The surface this nanobody covered was a small one: mostly a stretch of helix and the loop that follows it, with acidic side chains set among polar and hydrophobic ones. It belongs to a putative XRE family transcriptional regulator from Lactococcus.

Here is the target: MTNETLPLKKHRLLHDLTQKQVAEKIGVSKEAVSNWERGLTFPTPPNIDKLCELYDTNYTLINFYPNIPFNGISKHLTT

And here is the starting nanobody: QVQLVESGGGLVQAGGSLTLSCVASGRTDDLRRMGWFRQAPGKEREFVAAISRLLGKANYADSVKGRFTISRDDAKNTVYLQMNSLKPEETAVYYCAAGTQSGSGYSESNWQYWGQGTQVTVSS

In silico complex, binder last:
Amino acid sequence: MTNETLPLKKHRLLHDLTQKQVAEKIGVSKEAVSNWERGLTFPTPPNIDKLCELYDTNYTLINFYPNIPFNGISKHLTT
Amino acid sequence: QVQLVESGGGLVQAGGSLTLSCVASGRTDDLRRMGWFRQAPGKEREFVAAISRLLGKANYADSVKGRFTISRDDAKNTVYLQMNSLKPEETAVYYCAAGTQSGSGYSESNWQYWGQGTQVTVSS
């Protein structure tokens, strides 16, 4: 199924990247990447675009809220 | 909307090098990637290389890794394909392509804009 979403962490791991490597390539802190992957914060639109380029994906294929699986759409439960 | 114009094709001996250029014009703001495909006589058009807009991340077909280099000049809206150690089987029409969406895959149907192609002929 080519339309299934994956969490950010899974996209990263498919590319054999560490959080530090992603942070360096995007131009953010490692903590920002960690917080996005844990669902604690949400990347800005410019950073979403960079993540999509880095992971060779698009925003419709990313699950930003991995703590509640819901057919590729998740509800953000933390602030 | 977006026009792509290739240049730099020609005749080269096997083992030689050639640099292709592609200039994009028009409404380029929504482009997310640019790249190159090629079509040899009697074959389907195949992916060669692509470069992303924001991070400049390059992706290559396995058959050209280590020999071809894609690069871009943002100020000129131009993408380059440096082809080294060319083989006769790389004789093809090379097409510039541009896509509006990252992560759509590398099959030709996932690219929205196409140049008219430039012939590359590699003689033995």

The structures were all models, and it was computation, not experiment, that decided whether a change helped, hurt or preserved binding. Numbering runs sequentially along each chain, without an antibody scheme.

At the outset, the binder's CDR2 gathered around the target's helical Glu53, hydrogen bonding to it through Ser52 and the backbone of Arg53, Leu54 and Leu55. In CDR1, Arg32 formed a salt bridge with the target's Asp49, while CDR3 lay along the target's Cys52 and loop residues Asp56 to Asn58. Each variant was built on, and compared with, the best design so far, which I'll call the parent sequence.

We begin in CDR3, with Ser102Tyr and Ser104Arg, after which predicted binding was worse than that of the parent sequence. Ser102 had packed against the target's Cys52; the tyrosine kept that contact and also touched and hydrogen bonded to Glu53. Arg104 grazed the target's Asn58, where serine had made no steady contact, and the binder's Gly56 gained a backbone hydrogen bond to Glu53. These additions don't explain the decline.

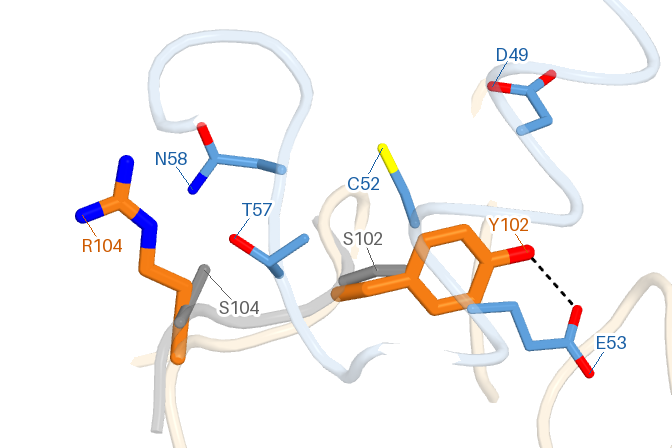
Ser102Tyr and Ser104Arg near the target's Cys52, Glu53 and Asn58, with old side chains gray, new ones orange and target residues blue. These views use one predicted model apiece and draw its polar contacts as dashes; only those that persist from model to model count as bonds in the text.

The variant with Ser102Tyr alone showed reduced binding in the prediction. Where serine had rested on the target's Cys52, there was now no reliable pose to inspect. Perhaps the large ring was hard to accommodate in this version of the loop.

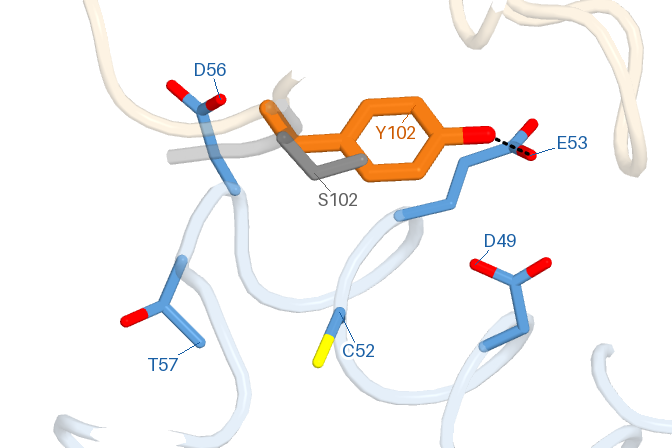
Ser102Tyr, with the target's Asp49, Cys52 and Glu53.

With Ser102Tyr joined by Leu31Ile in CDR1, the computed affinity decreased. Leu31 had no steady hold on the target, and again the complex could not be placed with confidence. Switching to a branched isomer there did not rescue the tyrosine, so the starting sequence remained the parent.

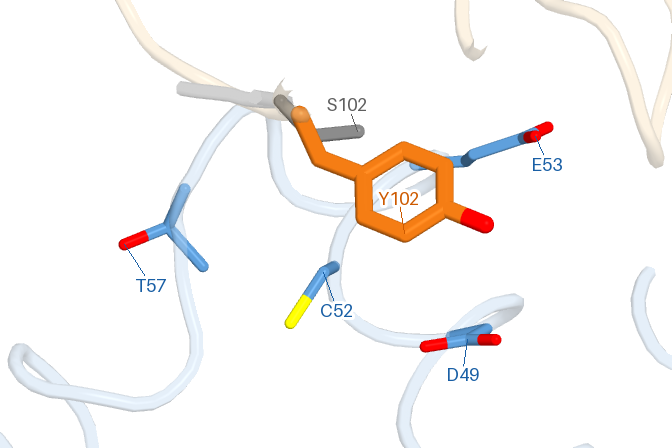
Ser102Tyr beside the target's Asp49, Cys52, Glu53 and Thr57.

The bottom line on Leu54Phe, in the binder's CDR2, was improved predicted binding. Leucine had packed against the target's Asp49, Lys50 and Glu53. Phenylalanine gave up Lys50 but kept the other two, along with the backbone hydrogen bond to Glu53. A flat, rigid ring may simply have sat better on this face of the helix. This variant became the parent sequence.

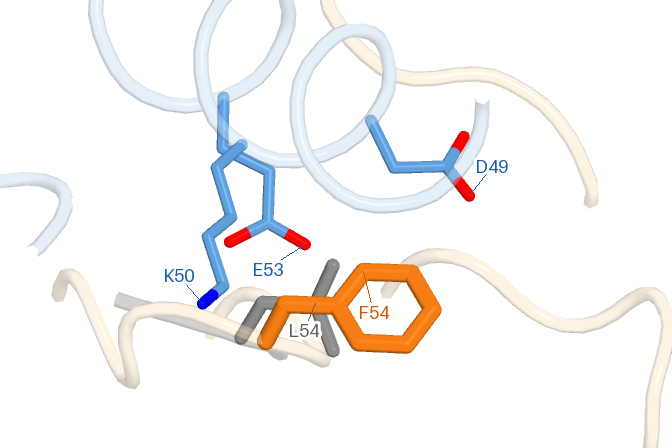
Leu54Phe, with the target's Asp49, Lys50 and Glu53.

After Arg32Lys and Phe54Leu together, modelled binding fell below that of the parent sequence. Arginine had packed against the target's Asp49 and paired with its charge, whereas lysine only brushed Asp49 and Glu53. Leucine recovered the Lys50 contact, and the binder's Lys57 now leaned on the target's Leu54. Giving up the ring probably cost something, and the shorter lysine's missing salt bridge may have added to it.

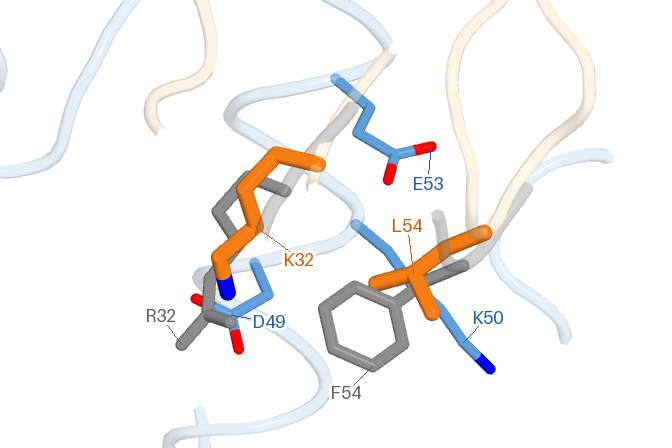
Phe54Leu and Arg32Lys, with the target's Asp49, Lys50 and Glu53.

The variant combining Lys57Ile in CDR2 with Ser104Arg in CDR3 showed improved binding in the model. Lys57 had hydrogen bonded to the backbone of the target's Leu54; isoleucine instead packed against that leucine and Glu53, a reasonable job for a hydrophobic side chain. Arg104 lightly touched the target's Asn58 and Thr60, where serine had held nothing steadily. We can't divide the credit, and both replacements were carried forward.

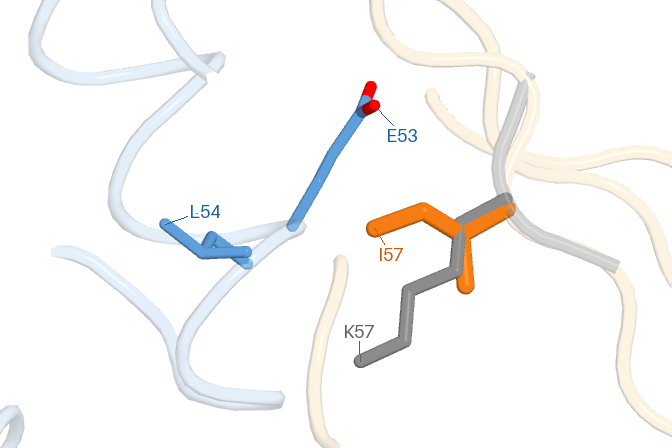
Lys57Ile, with the target's Glu53 and Leu54.

For the Leu55Asp and Gly103His variant, predicted affinity decreased sharply, and no dependable pose emerged. The binder's Leu55 had lain against the target's Lys50, Glu53 and Leu54, while Gly103 had skimmed Asp56, Thr57 and Asn58. Aspartate would remove hydrophobic surface and bring a negative charge close to Glu53, a plausible problem, though the histidine may have contributed.

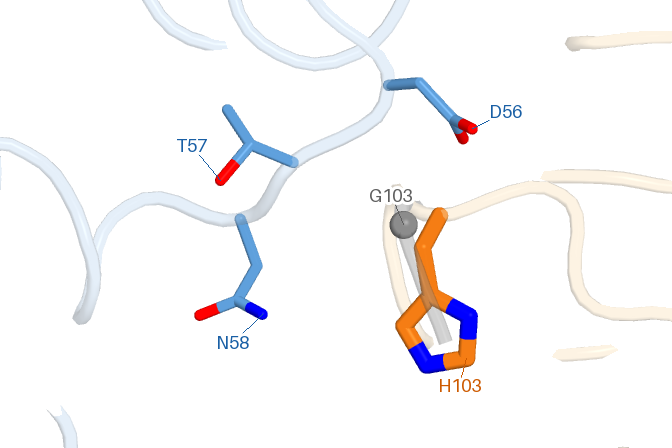
Gly103His with the target's Asp56, Thr57 and Asn58, the variant being overlaid on the earlier design's pose.

Ser52Arg with Ile57Phe came out with much poorer computed binding. Ser52 had fitted against the target's Glu53 and hydrogen bonded to it, and Ile57 had packed on Glu53 and the target's Leu54. Arginine near glutamate sounds attractive, but two bulkier side chains may have crowded this spot. The pose was too uncertain to tell.

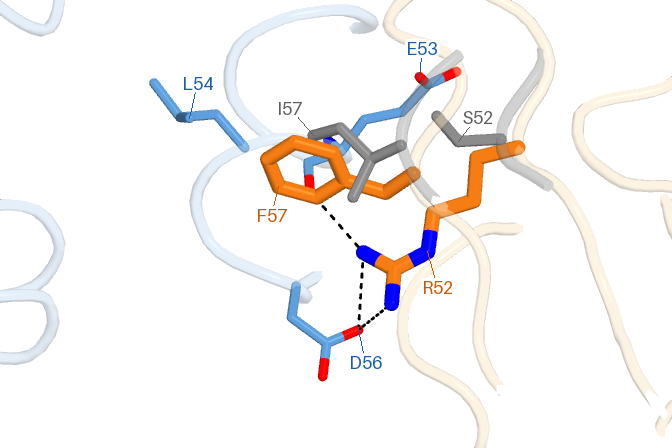
Ser52Arg and Ile57Phe, with the target's Glu53, Leu54 and Asp56.

Following Phe54Leu and Ser102Pro, binding was predicted to be far worse than that of the parent sequence. Leucine once more added the target's Lys50 to its contacts, and proline touched Glu53 as well as Cys52. The binder's Tyr106 picked up packing and a hydrogen bond with the target's Asp56, while Arg32 stopped packing on Asp49. Those contacts hardly explain so large a drop; the lost ring and a backbone constrained by proline are both suspects.

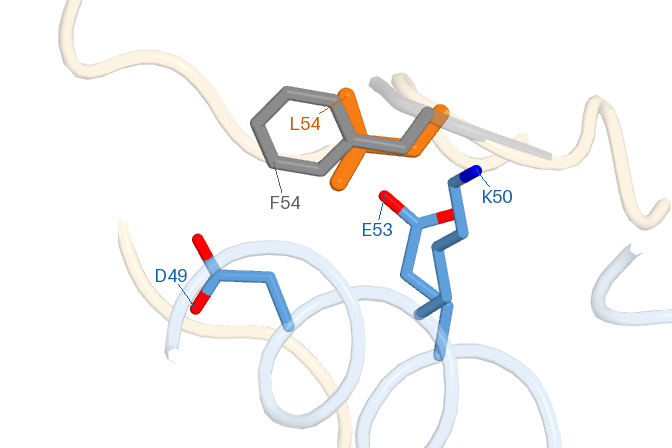
Phe54Leu beside the target's Asp49, Lys50 and Glu53.

The Leu55Val and Ser102Arg variant showed greatly reduced binding in the calculation, with no trustworthy arrangement of the complex. Valine is hydrophobic but shorter than leucine, so it may not have spanned the target's Lys50, Glu53 and Leu54. Equally, a long, charged arginine may have been a poor substitute for the serine on the target's Cys52.

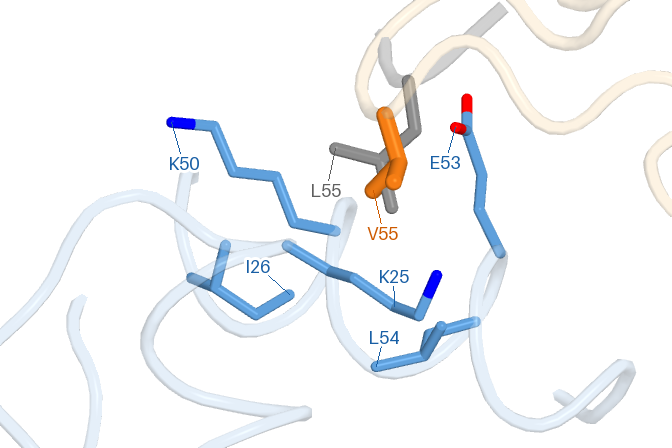
Leu55Val, with the target's Ile26, Lys50, Glu53 and Leu54.

With Gly56Ala in CDR2 and Ser102Lys in CDR3, the expected affinity decreased steeply. Alanine, like glycine, only grazed the target's Glu53. Lysine kept serine's Cys52 contact, added Glu53 and formed a salt bridge with the target's Asp56, while the binder's Arg32 lost its packing on Asp49. The size of the loss isn't evident from these contacts, but notice that a new charge pair was no guarantee of a better design.

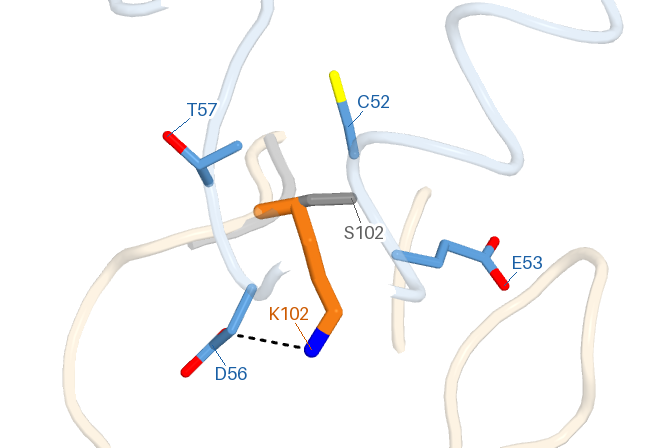
Ser102Lys, with the target's Cys52, Glu53 and Asp56.

The verdict on Arg53Lys and Gly56Leu, both in CDR2, was that predicted binding was essentially unaffected. The binder's residue 53 bonded to the target's Glu53 through its backbone, which lysine could do as well as arginine. Leucine at 56 made the same glancing contact with Glu53 as glycine. Neither side chain seemed to matter much, and the parent sequence was retained.

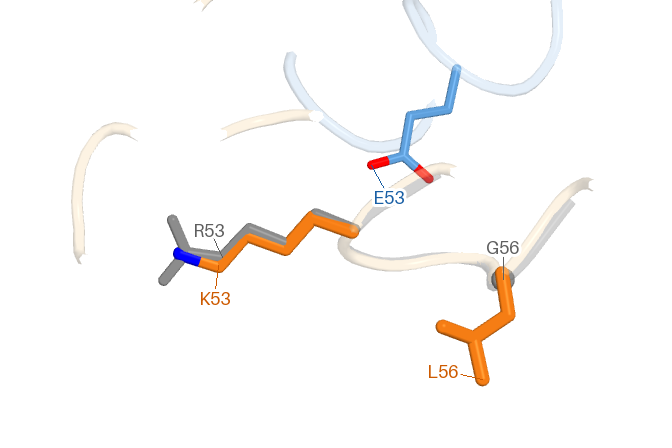
Arg53Lys and Gly56Leu, with the target's Glu53.

After Arg32Tyr and Gly103Lys, modelled binding was far below that of the parent sequence. Tyrosine still packed on the target's Asp49, but offered a hydrogen bond in place of the salt bridge. Lysine settled against the target's Asp56 and Thr57, which glycine had only skimmed, and the binder's Arg104 gained packing, a backbone hydrogen bond and a salt bridge with Asp56. Meanwhile, the binder's Ile57 lost the target's Leu54. The losses may have outweighed the gains, though we can't blame either replacement alone.

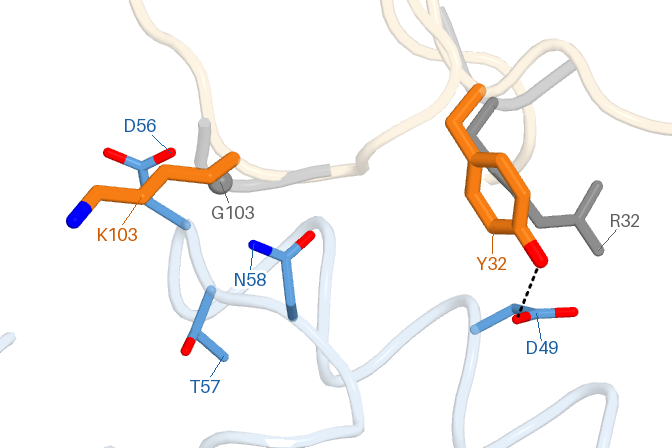
Gly103Lys and Arg32Tyr, with the target's Asp49, Asp56, Thr57 and Asn58.

The Ser52Ala and Leu55Asp variant showed a large reduction in predicted binding, and its placement was uncertain. Alanine lacks the hydroxyl that serine could offer the target's Glu53, and aspartate again put an acid where leucine had packed against the helix. Both replacements plausibly undermined the grip around that glutamate.

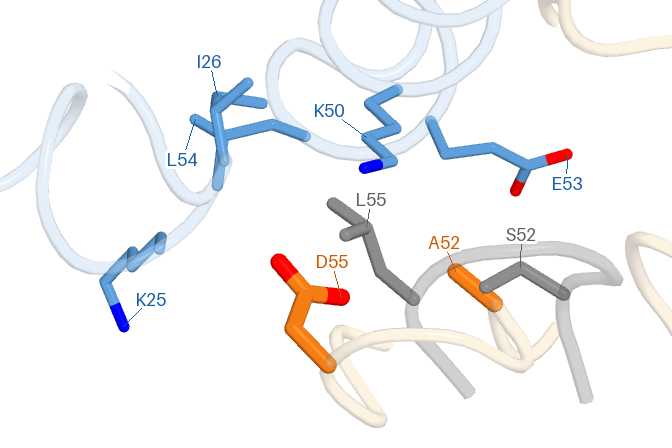
Leu55Asp and Ser52Ala, with the target's Lys50, Glu53 and Leu54.

For Arg32Ser with Phe54Thr, computed affinity dropped a long way. Both original side chains had packed against the target's Asp49, with arginine supplying the salt bridge and phenylalanine also covering Glu53. Two small polar residues probably left that end of the site bare, although the model gave no firm pose to confirm it.

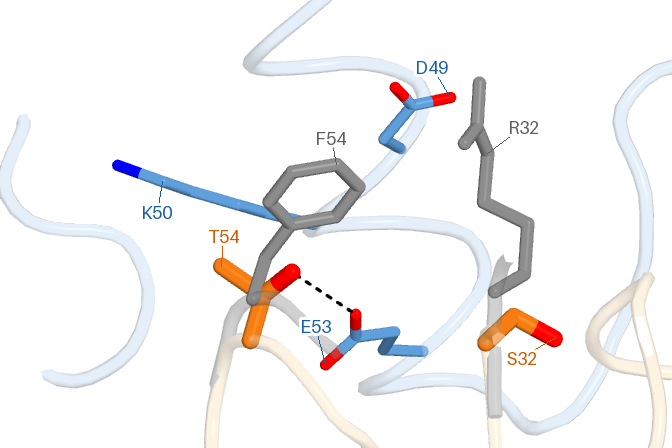
Phe54Thr and Arg32Ser, with the target's Asp49, Lys50 and Glu53.

The bottom line on Ser102Tyr with Gly103Ile was improved predicted binding. Where serine had touched only the target's Cys52, tyrosine packed against Asp49, Cys52, Asn58 and Tyr59, and hydrogen bonded to Asp49. Isoleucine turned glycine's light touch into packing on the target's Asp56 and Thr57. The binder's Arg104 gained packing and a backbone hydrogen bond with Asp56, and its Leu55 reached the target's Ile26. Arg32 let go of Asp49 entirely, salt bridge included.

Why did tyrosine fare differently here? Isoleucine may have reshaped the loop so that the ring could lie across the surface, but the parent sequence had also changed since the earlier tyrosine variants. The gain belongs to the pair in this setting, and both were kept.

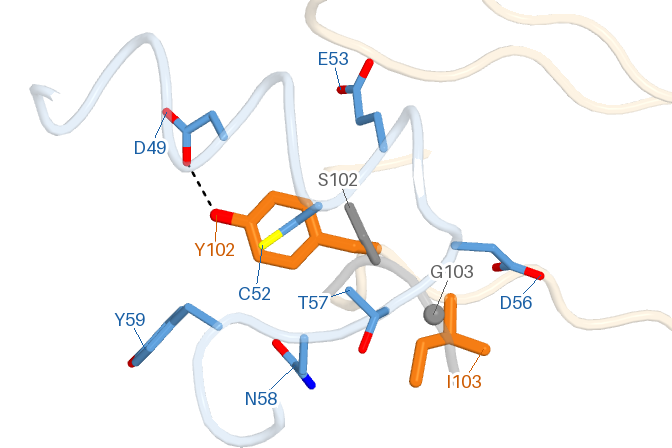
Ser102Tyr and Gly103Ile, with the target's Asp49, Cys52, Asp56, Thr57, Asn58 and Tyr59.

That gave the best design overall, carrying Leu54Phe, Lys57Ile, Ser102Tyr, Gly103Ile and Ser104Arg. Its interface was modelled with confidence, and its predicted binding was far better than at the start.

Here is its sequence: QVQLVESGGGLVQAGGSLTLSCVASGRTDDLRRMGWFRQAPGKEREFVAAISRFLGIANYADSVKGRFTISRDDAKNTVYLQMNSLKPEETAVYYCAAGTQYIRGYSESNWQYWGQGTQVTVSS

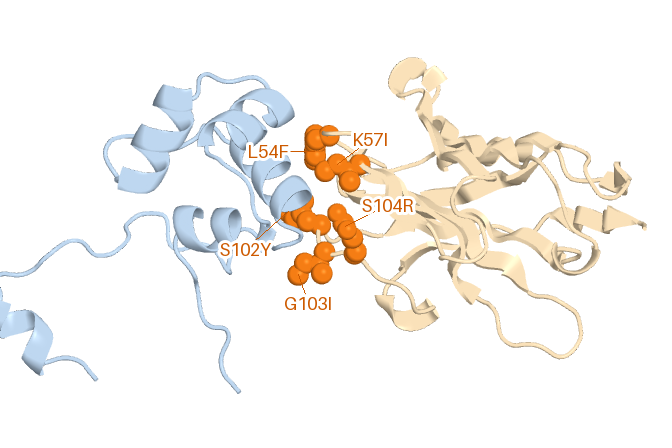
The whole final complex, with the target pale blue, the binder pale orange and side chains that differ from the start as orange spheres.

So what did this target want? The predictions favored a CDR2 that held the target's Glu53 with a small hydroxyl-bearing residue at 52 and backbone hydrogen bonds from 53 to 55. Around that anchor they favored hydrophobic packing on the helix, with phenylalanine at the binder's 54, leucine at 55 and isoleucine at 57. The binder's 53 and 56 tolerated the one pair of side-chain changes tested there together. In CDR3, the preference was for tyrosine at 102 together with isoleucine at 103, bridging the target's helix and loop, with Arg104 alongside the target's Asp56. The target's Asp49 seemed to want a partner, supplied first by Arg32 and later by Tyr102.

As for what to avoid, mostly on the evidence of paired replacements, the predictions went against changing Ser52 or Arg32, shrinking the binder's 54 or 55, putting an acid at 55, and placing proline at 102 or a positive charge at 102 or 103. Acidic as this surface was, the models favored side chains that fitted it closely over simply adding salt bridges.